The target is lysozyme: MNIDKLREQLKIDEGIKYEIYNDHLGYPTFGIGHLITEKDPEYGKPIGTKISEDRVNEVFNSDVQLYINETKKIFSDLEFKPDLIQLVLVNMCFNMGAPRLTKFKKFIAAINDEQWAEASVEMMDSLWAKQVGSRAERLRDIVLQQAN

The starting minibinder: QPPDSELSPEERMRRLFREKAEGYLWARHMRAIAREALEIAGSPEAARAFIDEVEGEFPEDFIDVARAYVEELVAE

Predicted structure:
């Protein structure tokens, strides 16, 4: 899997900030969508605290590995799928998480059967696609292109 | 509205769900909501019981995801 390409896509889809801020639900956050937990040294530090690029990259690598593992709970053969399909699946999981992604039964079946056109249709036939808009359209286009 | 110190654990968890269930609920938010519910409840059993009690009051997807993350956090 191309982690650098995934990182650049997630910077666009999630945004990137080099300081602690409150997200729209009031959770202290920094980097590429990294929500601060009690295990982070940043826990309890004030809004506006600067975060280095190295620290942002460190937490991103940890977070993306978490969601790769979560994606494998649904697609145990993730690493054997086409490279761009791996990026799409992990991007979706980074956003919605495994509990929601596992409910996309027709999408999952289509991906596993390598029915890329069908998978792209199932992606867009979802509440998730309506919620994220252009993110879903971009990811759908990648899946559909795999059929060509 | 009353501060959390004036609410029972059940009332605090219901406020938490009411305040969050209509927002953009990405993986990280749902996990944080489940963690907060576990803290308020004081035990996995109490968190599960609350979720079971209120499941008809909130969107099915929100409840299913909250339950899944409660179980994930308990297993950690």
């Amino acid at each position: 899997m191309n982690i650098d390409k995934l990182r650049e896509q997630l910077k666009i889809d999630e945004g990137i900030k080099y300081e602690i801020y409150n997200d729209h639900l009031g959770y202290p956050t920094f980097g590429i969508g990294h929500l601060i937990t009690e295990k982070d040294p940043e826990y309890g530090k004030p809004i506006g605290t600067k975060i280095s690029e190295d620290r942002v990259n460190e937490v991103f690598n940890s977070d993306v590995q978490l969601y790769i593992n979560e994606t494998k709970k649904i697609f145990s053969d993730l690493e054997f799928k086409p490279d761009l399909i791996q990026l799409v699946l992990v991007n979706m999981c980074f956003n919605m998480g495994a509990p929601r992604l596992t409910k996309f039964k027709k999408f999952i079946a289509a991906i596993n059967d390598e029915q890329w056109a069908e998978a792209s249709v199932e992606m867009m036939d979802s509440l998730w696609a309506k919620q994220v808009g252009s993110r879903a359209e971009r990811l759908r286009d990648i899946v559909l292109q795999q059929a060509n | 509205q009353p501060p959390d110190s004036e609410l029972s654990p059940e009332e605090r968890m219901r406020r938490l769900f009411r305040e969050k269930a209509e927002g953009y609920l990405w993986a990280r938010h749902m996990r944080a909501i489940a963690r907060e519910a576990l803290e308020i409840a004081g035990s996995p059993e109490a968190a599960r019981a609350f979720i079971d009690e209120v499941e008809g009051e909130f969107p099915e997807d929100f409840i299913d995801v909250a339950r899944a993350y409660v179980e994930e956090l308990v297993a950690e």

Every structure and outcome here reflects a computed view of the interface, not a laboratory measurement.

## A27Q

Binder Ala27, in helix 2, rests against target Tyr67 and shares a backbone hydrogen bond with Asn95. What does A27Q do to the strength of the complex?

Result: It is predicted to weaken it greatly. Gln27 keeps those contacts, hydrogen-bonds to target Tyr67 and reaches Met96 and Gly97. The extra contacts may reflect crowding in a space suited to alanine.

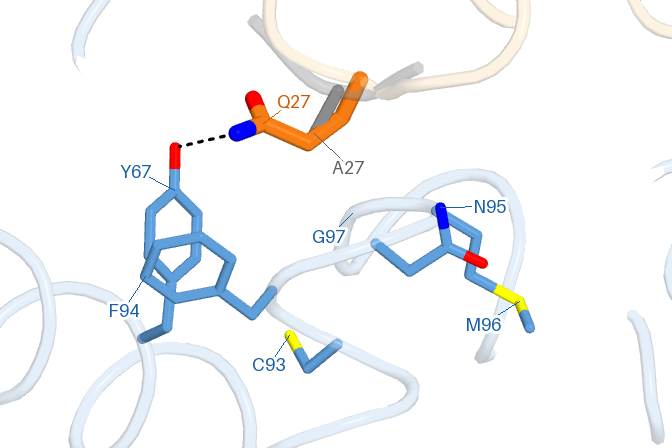
A27Q, with the old side chain gray, the new one orange, and target residues including Tyr67, Asn95 and Met96 blue. Only one of the repeated predictions is pictured each time, with dashes for its possible hydrogen bonds; some don't hold up in repeat predictions, and the text doesn't count them.

## H29I

Binder His29 hydrogen-bonds to target Asp23 and lies against Leu25 and Tyr27. What happens to affinity with H29I?

Result: Predicted affinity falls. Ile29 touches only target Leu25. A branched hydrocarbon probably cannot replace a ring that offers both a flat face and hydrogen bonding.

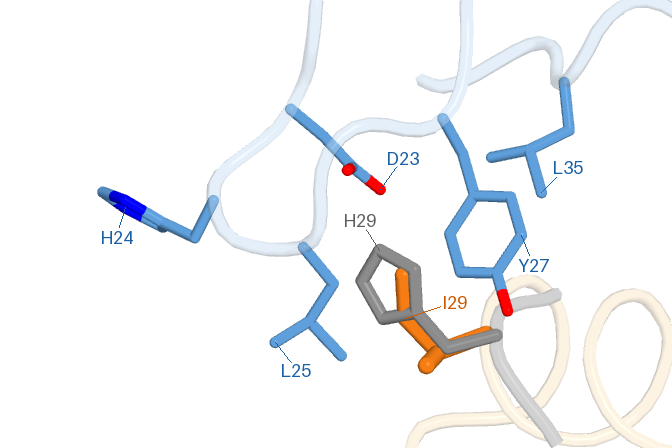
H29I beside target Asp23, Leu25 and Tyr27.

## A27L

This mutant returns to binder Ala27, next to target Tyr67 and Asn95. Does A27L improve binding?

Result: No, predicted binding is far worse. The binder cannot be placed reliably, so its contacts are unknown. As with glutamine, bulk is the likely problem.

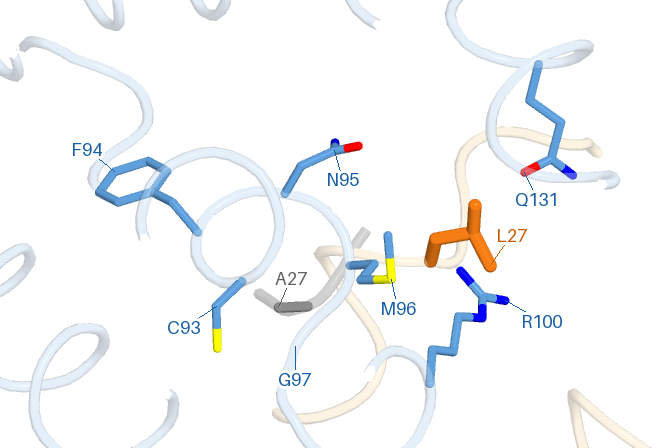
A27L overlaid on the template's pose, with target Phe94, Asn95 and Met96.

## A27S

Serine adds just a hydroxyl to binder Ala27, where it meets target Tyr67 and Asn95. What does A27S do to the complex?

Result: It weakens it in the prediction, though less than the larger replacements. Ser27 hydrogen-bonds to target Tyr67 and the Phe94 backbone, but the binder loses contacts with target Arg100 and Lys103. Even a hydroxyl may disturb the close fit.

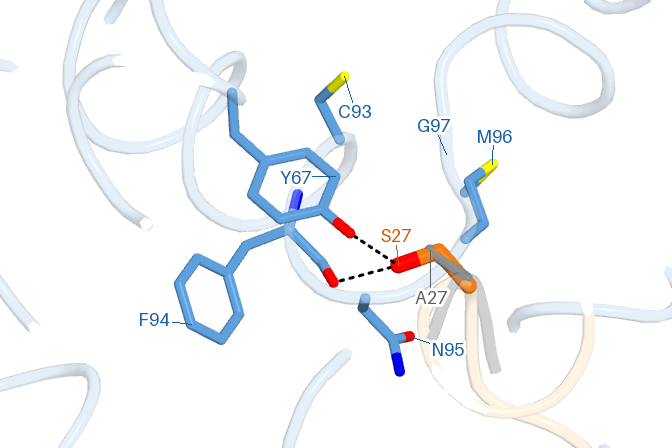
A27S near target Tyr67, Phe94 and Asn95.

## L25G

Binder Leu25 sits in a loop, its backbone hydrogen-bonded to target Arg100. How does affinity respond to L25G?

Result: Computed affinity drops. The binder shifts, and the Gly25 backbone bonds to target His24 instead. Helix 2 loses contacts with target Tyr67, Asn95 and Glu14, suggesting that flexible glycine loosens the loop that positions it.

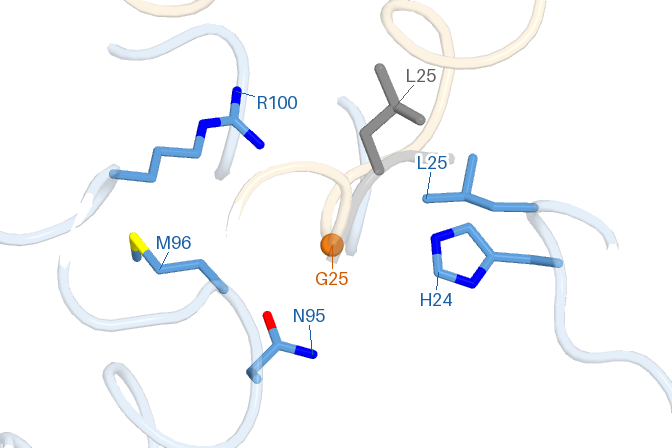
L25G with target His24, Asn95 and Arg100.

## Y69M

In helix 4, binder Tyr69 leans on target Pro99. Does Y69M improve binding?

Result: No, modelled binding is much worse. Met69 only grazes Pro99, and binder Ala27 loses touch with target Tyr67. A flexible chain may be a poor substitute for tyrosine's rigid, hydroxyl-tipped ring.

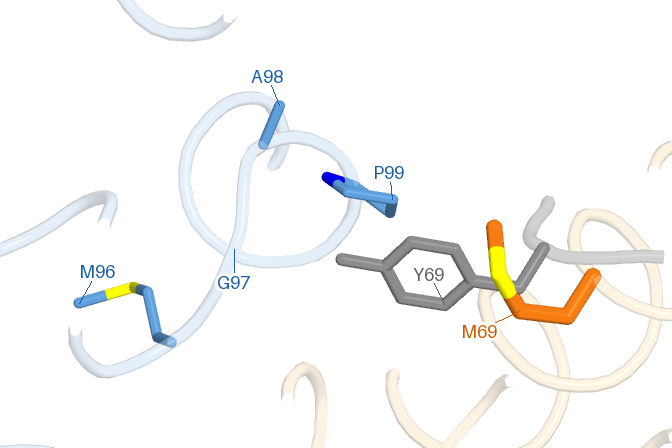
Y69M beside target Ala98 and Pro99.

## Y24F

Binder Tyr24, in the loop, touches and hydrogen-bonds to target His24 and Gln131. What does Y24F do to the strength of the complex?

Result: It is predicted to strengthen it, and this mutant becomes the template. Phe24 retains only its backbone hydrogen bond to target His24, so the contacts do not explain the gain.

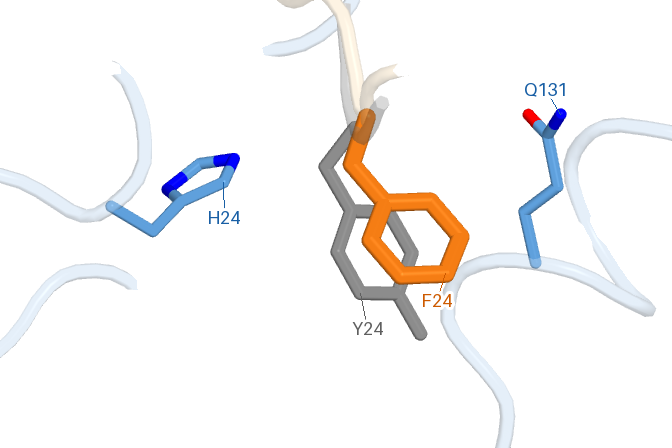
Y24F with target His24 and Gln131.

## R28A

Binder Arg28, in helix 2, forms a salt bridge with target Glu14 and lies along Gly33 and Leu35. What happens to affinity with R28A?

Result: Affinity is expected to fall. Ala28 reaches only target Leu35, and losing the charge pair is the likely cost.

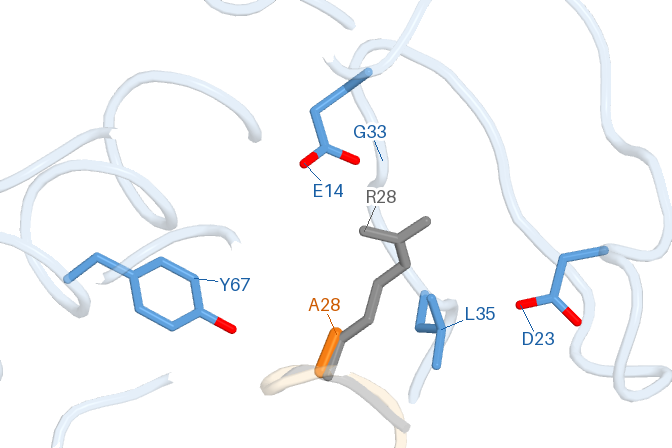
R28A near target Glu14, Gly33 and Leu35.

## V65T

Binder Val65, in helix 4, contacts target Pro99 and Arg100. Does V65T improve binding?

Result: No, the prediction is roughly neutral, and the template keeps valine. Thr65 still meets Pro99, though not Arg100. Its similar branched shape may be enough here.

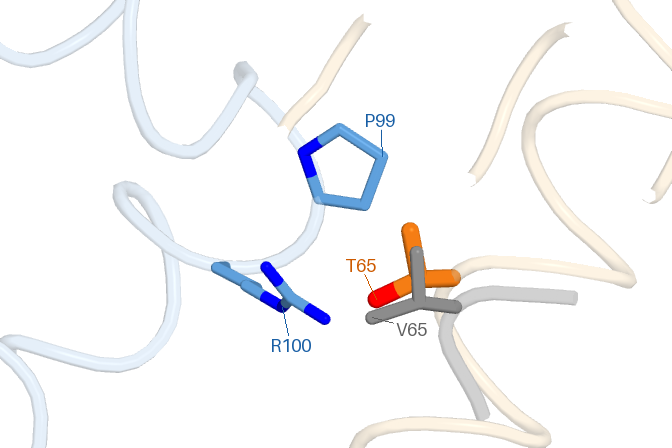
V65T beside target Pro99 and Arg100.

## Y69F

In the current template, binder Tyr69 both rests on target Pro99 and hydrogen-bonds to Glu70. What does Y69F do to the complex?

Result: It sharply weakens the modelled complex. Phe69 stays against Pro99 but cannot bond to Glu70. Methionine also lacks the hydroxyl, which suggests this group matters, although the bond is absent from the starting model.

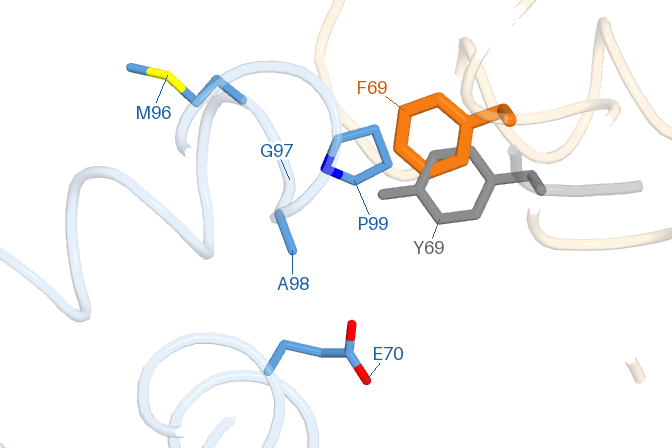
Y69F with target Glu70 and Pro99.

## W26P

Binder Trp26, in the loop just before helix 2, presses against target Asn95 and Val132. What happens to affinity when W26P is introduced?

Result: Predicted affinity rises, and the change joins Y24F in the template. Pro26 merely brushes target Asn95 and Arg100, but binder Phe24 now meets target Asn95 and Met96, and binder Glu22 hydrogen-bonds to target His24. Proline may hold the loop in a shape that helps its neighbours.

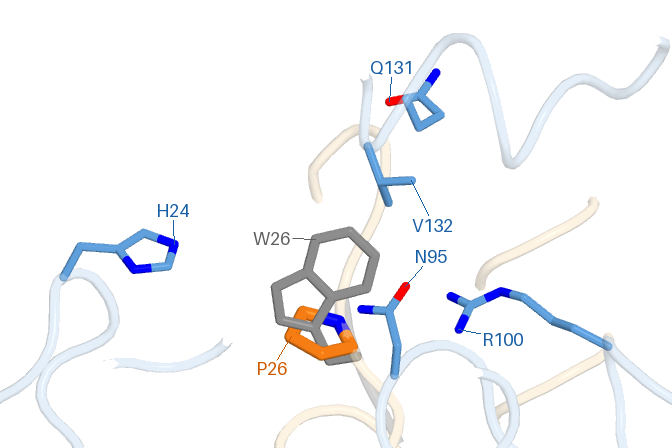
W26P among target His24, Asn95, Arg100 and Val132.

## P26A

Binder Pro26 has only glancing contact with target Asn95 and Arg100. Does P26A improve binding?

Result: No, computed binding worsens, so proline stays. Ala26 skims Asn95, and binder Glu22 loses its bond to target His24. Proline's benefit therefore seems to involve backbone restraint, beyond simply being smaller than tryptophan.

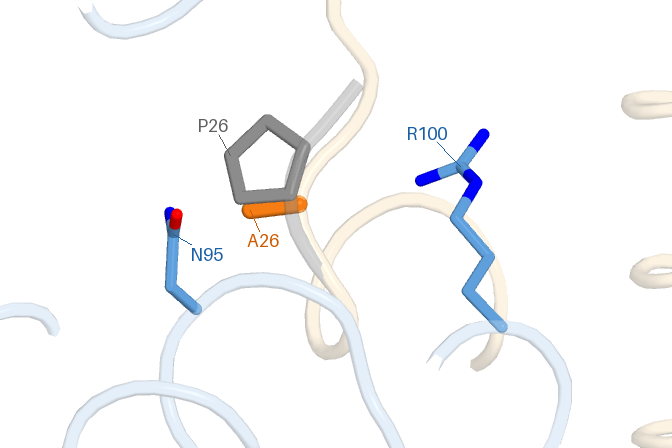
P26A near target Asn95 and Arg100.

## R28E

This change reverses the charge of binder Arg28, the partner of target Glu14. What does R28E do to the strength of the complex?

Result: It is expected to weaken it. Glu28 hydrogen-bonds to target Tyr67, but loses the salt bridge and sits near negatively charged target Asp63. Together with R28A, this points to a preference for positive charge.

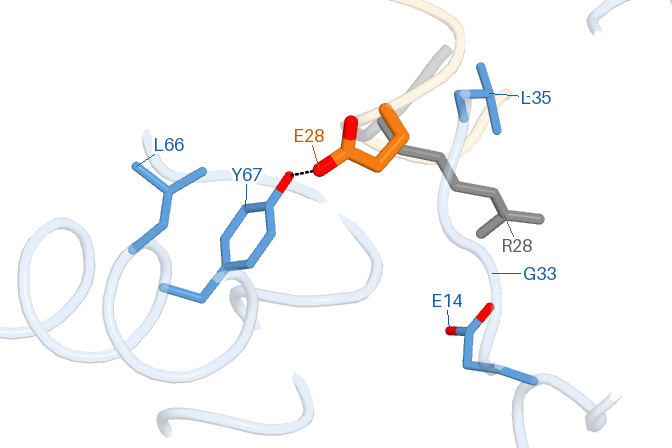
R28E with target Glu14, Leu35 and Tyr67.

## D64L

Binder Asp64, in helix 4, makes a salt bridge with target Lys103. How does affinity respond to D64L?

Result: Predicted affinity holds steady, and the template keeps aspartate. Leu64 lies against Lys103, so nonpolar contact may offset the lost charge pair, or the position may contribute little.

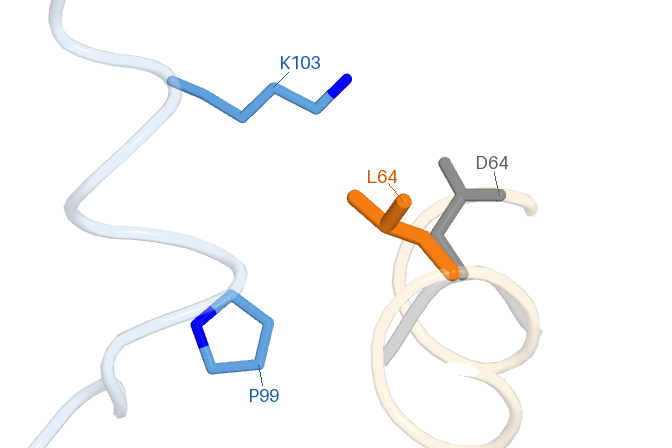
D64L beside target Pro99 and Lys103.

## E72R

Binder Glu72, further along helix 4, sits near target Glu70, which is also negative. Does E72R improve binding?

Result: Yes, predicted binding improves, and the change enters the template. Arg72 forms a salt bridge with target Glu70 and rests against Pro99. Turning repulsion into attraction probably accounts for the gain, perhaps helped by the added packing.

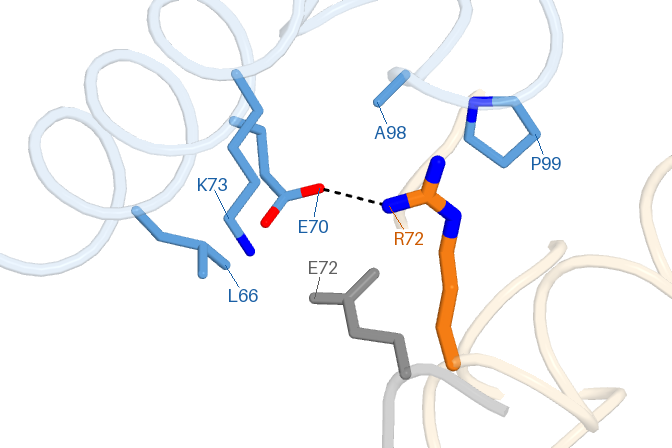
E72R near target Glu70, Lys73 and Pro99.

## E22R

Binder Glu22 hydrogen-bonds from the loop to target His24. What happens to affinity with E22R?

Result: Modelled affinity stays about the same, and the template is unchanged. Arg22 gives up the bond and scarcely reaches target Leu25. That bond may be dispensable, so its loss alone is unlikely to explain P26A.

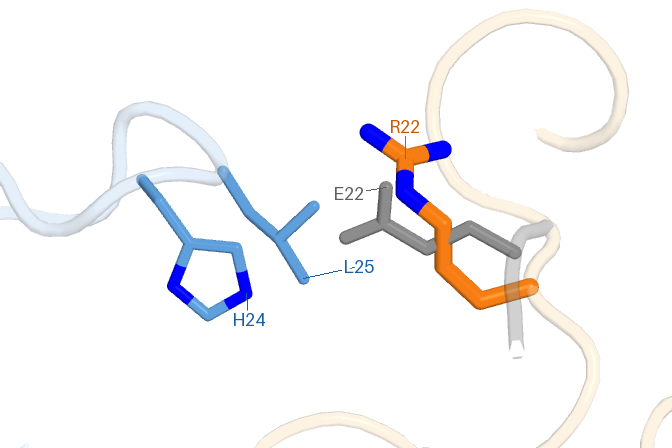
E22R with target His24 and Leu25.

## What this lysozyme wants from a binder

The best design combines Y24F, W26P and E72R, and is predicted to bind far better than the starting minibinder.

Its sequence: QPPDSELSPEERMRRLFREKAEGFLPARHMRAIAREALEIAGSPEAARAFIDEVEGEFPEDFIDVARAYVERLVAE

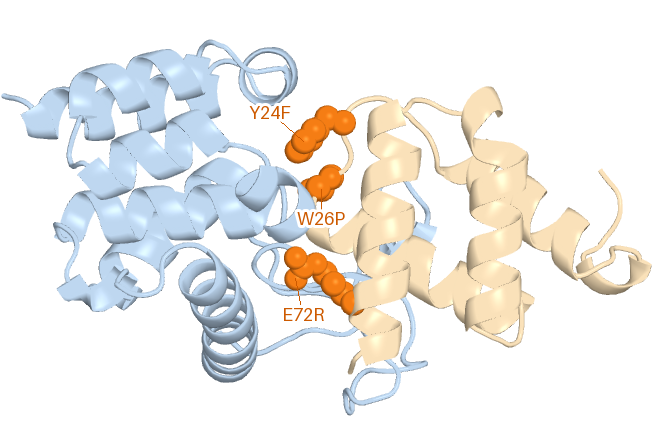
The final complex, with lysozyme pale blue, the binder pale orange, and the side chains changed by Y24F, W26P and E72R as orange spheres.

In binder helix 2, the predictions favor a close fit with specific polar partners. Position 27 suits alanine, small enough to tuck against target Tyr67 while its backbone bonds to Asn95. Binder Arg28 supplies positive charge for target Glu14, and binder His29 offers a hydrogen-bonding ring to target Asp23 and Tyr27.

In the binder's loop, they favor phenylalanine at 24, leucine over glycine at 25, and proline at 26, probably for a well-defined shape. In the final model, binder Phe24 nestles among target Met96, Arg100, Trp128 and Gln131.

In helix 4, they favor side chains that can engage both target Pro99 and Glu70: tyrosine, with its hydroxyl, at binder position 69 and arginine at 72. Binder positions 22, 64 and 65 each tolerate the one replacement tried.

The changes to avoid, according to the predictions, are enlarging binder Ala27, putting glycine at 25, removing or reversing the charge at 28, and stripping the polar groups from 29 or 69. Extra contacts alone are a poor guide, since glutamine and serine at 27 both add hydrogen bonds yet lower predicted affinity.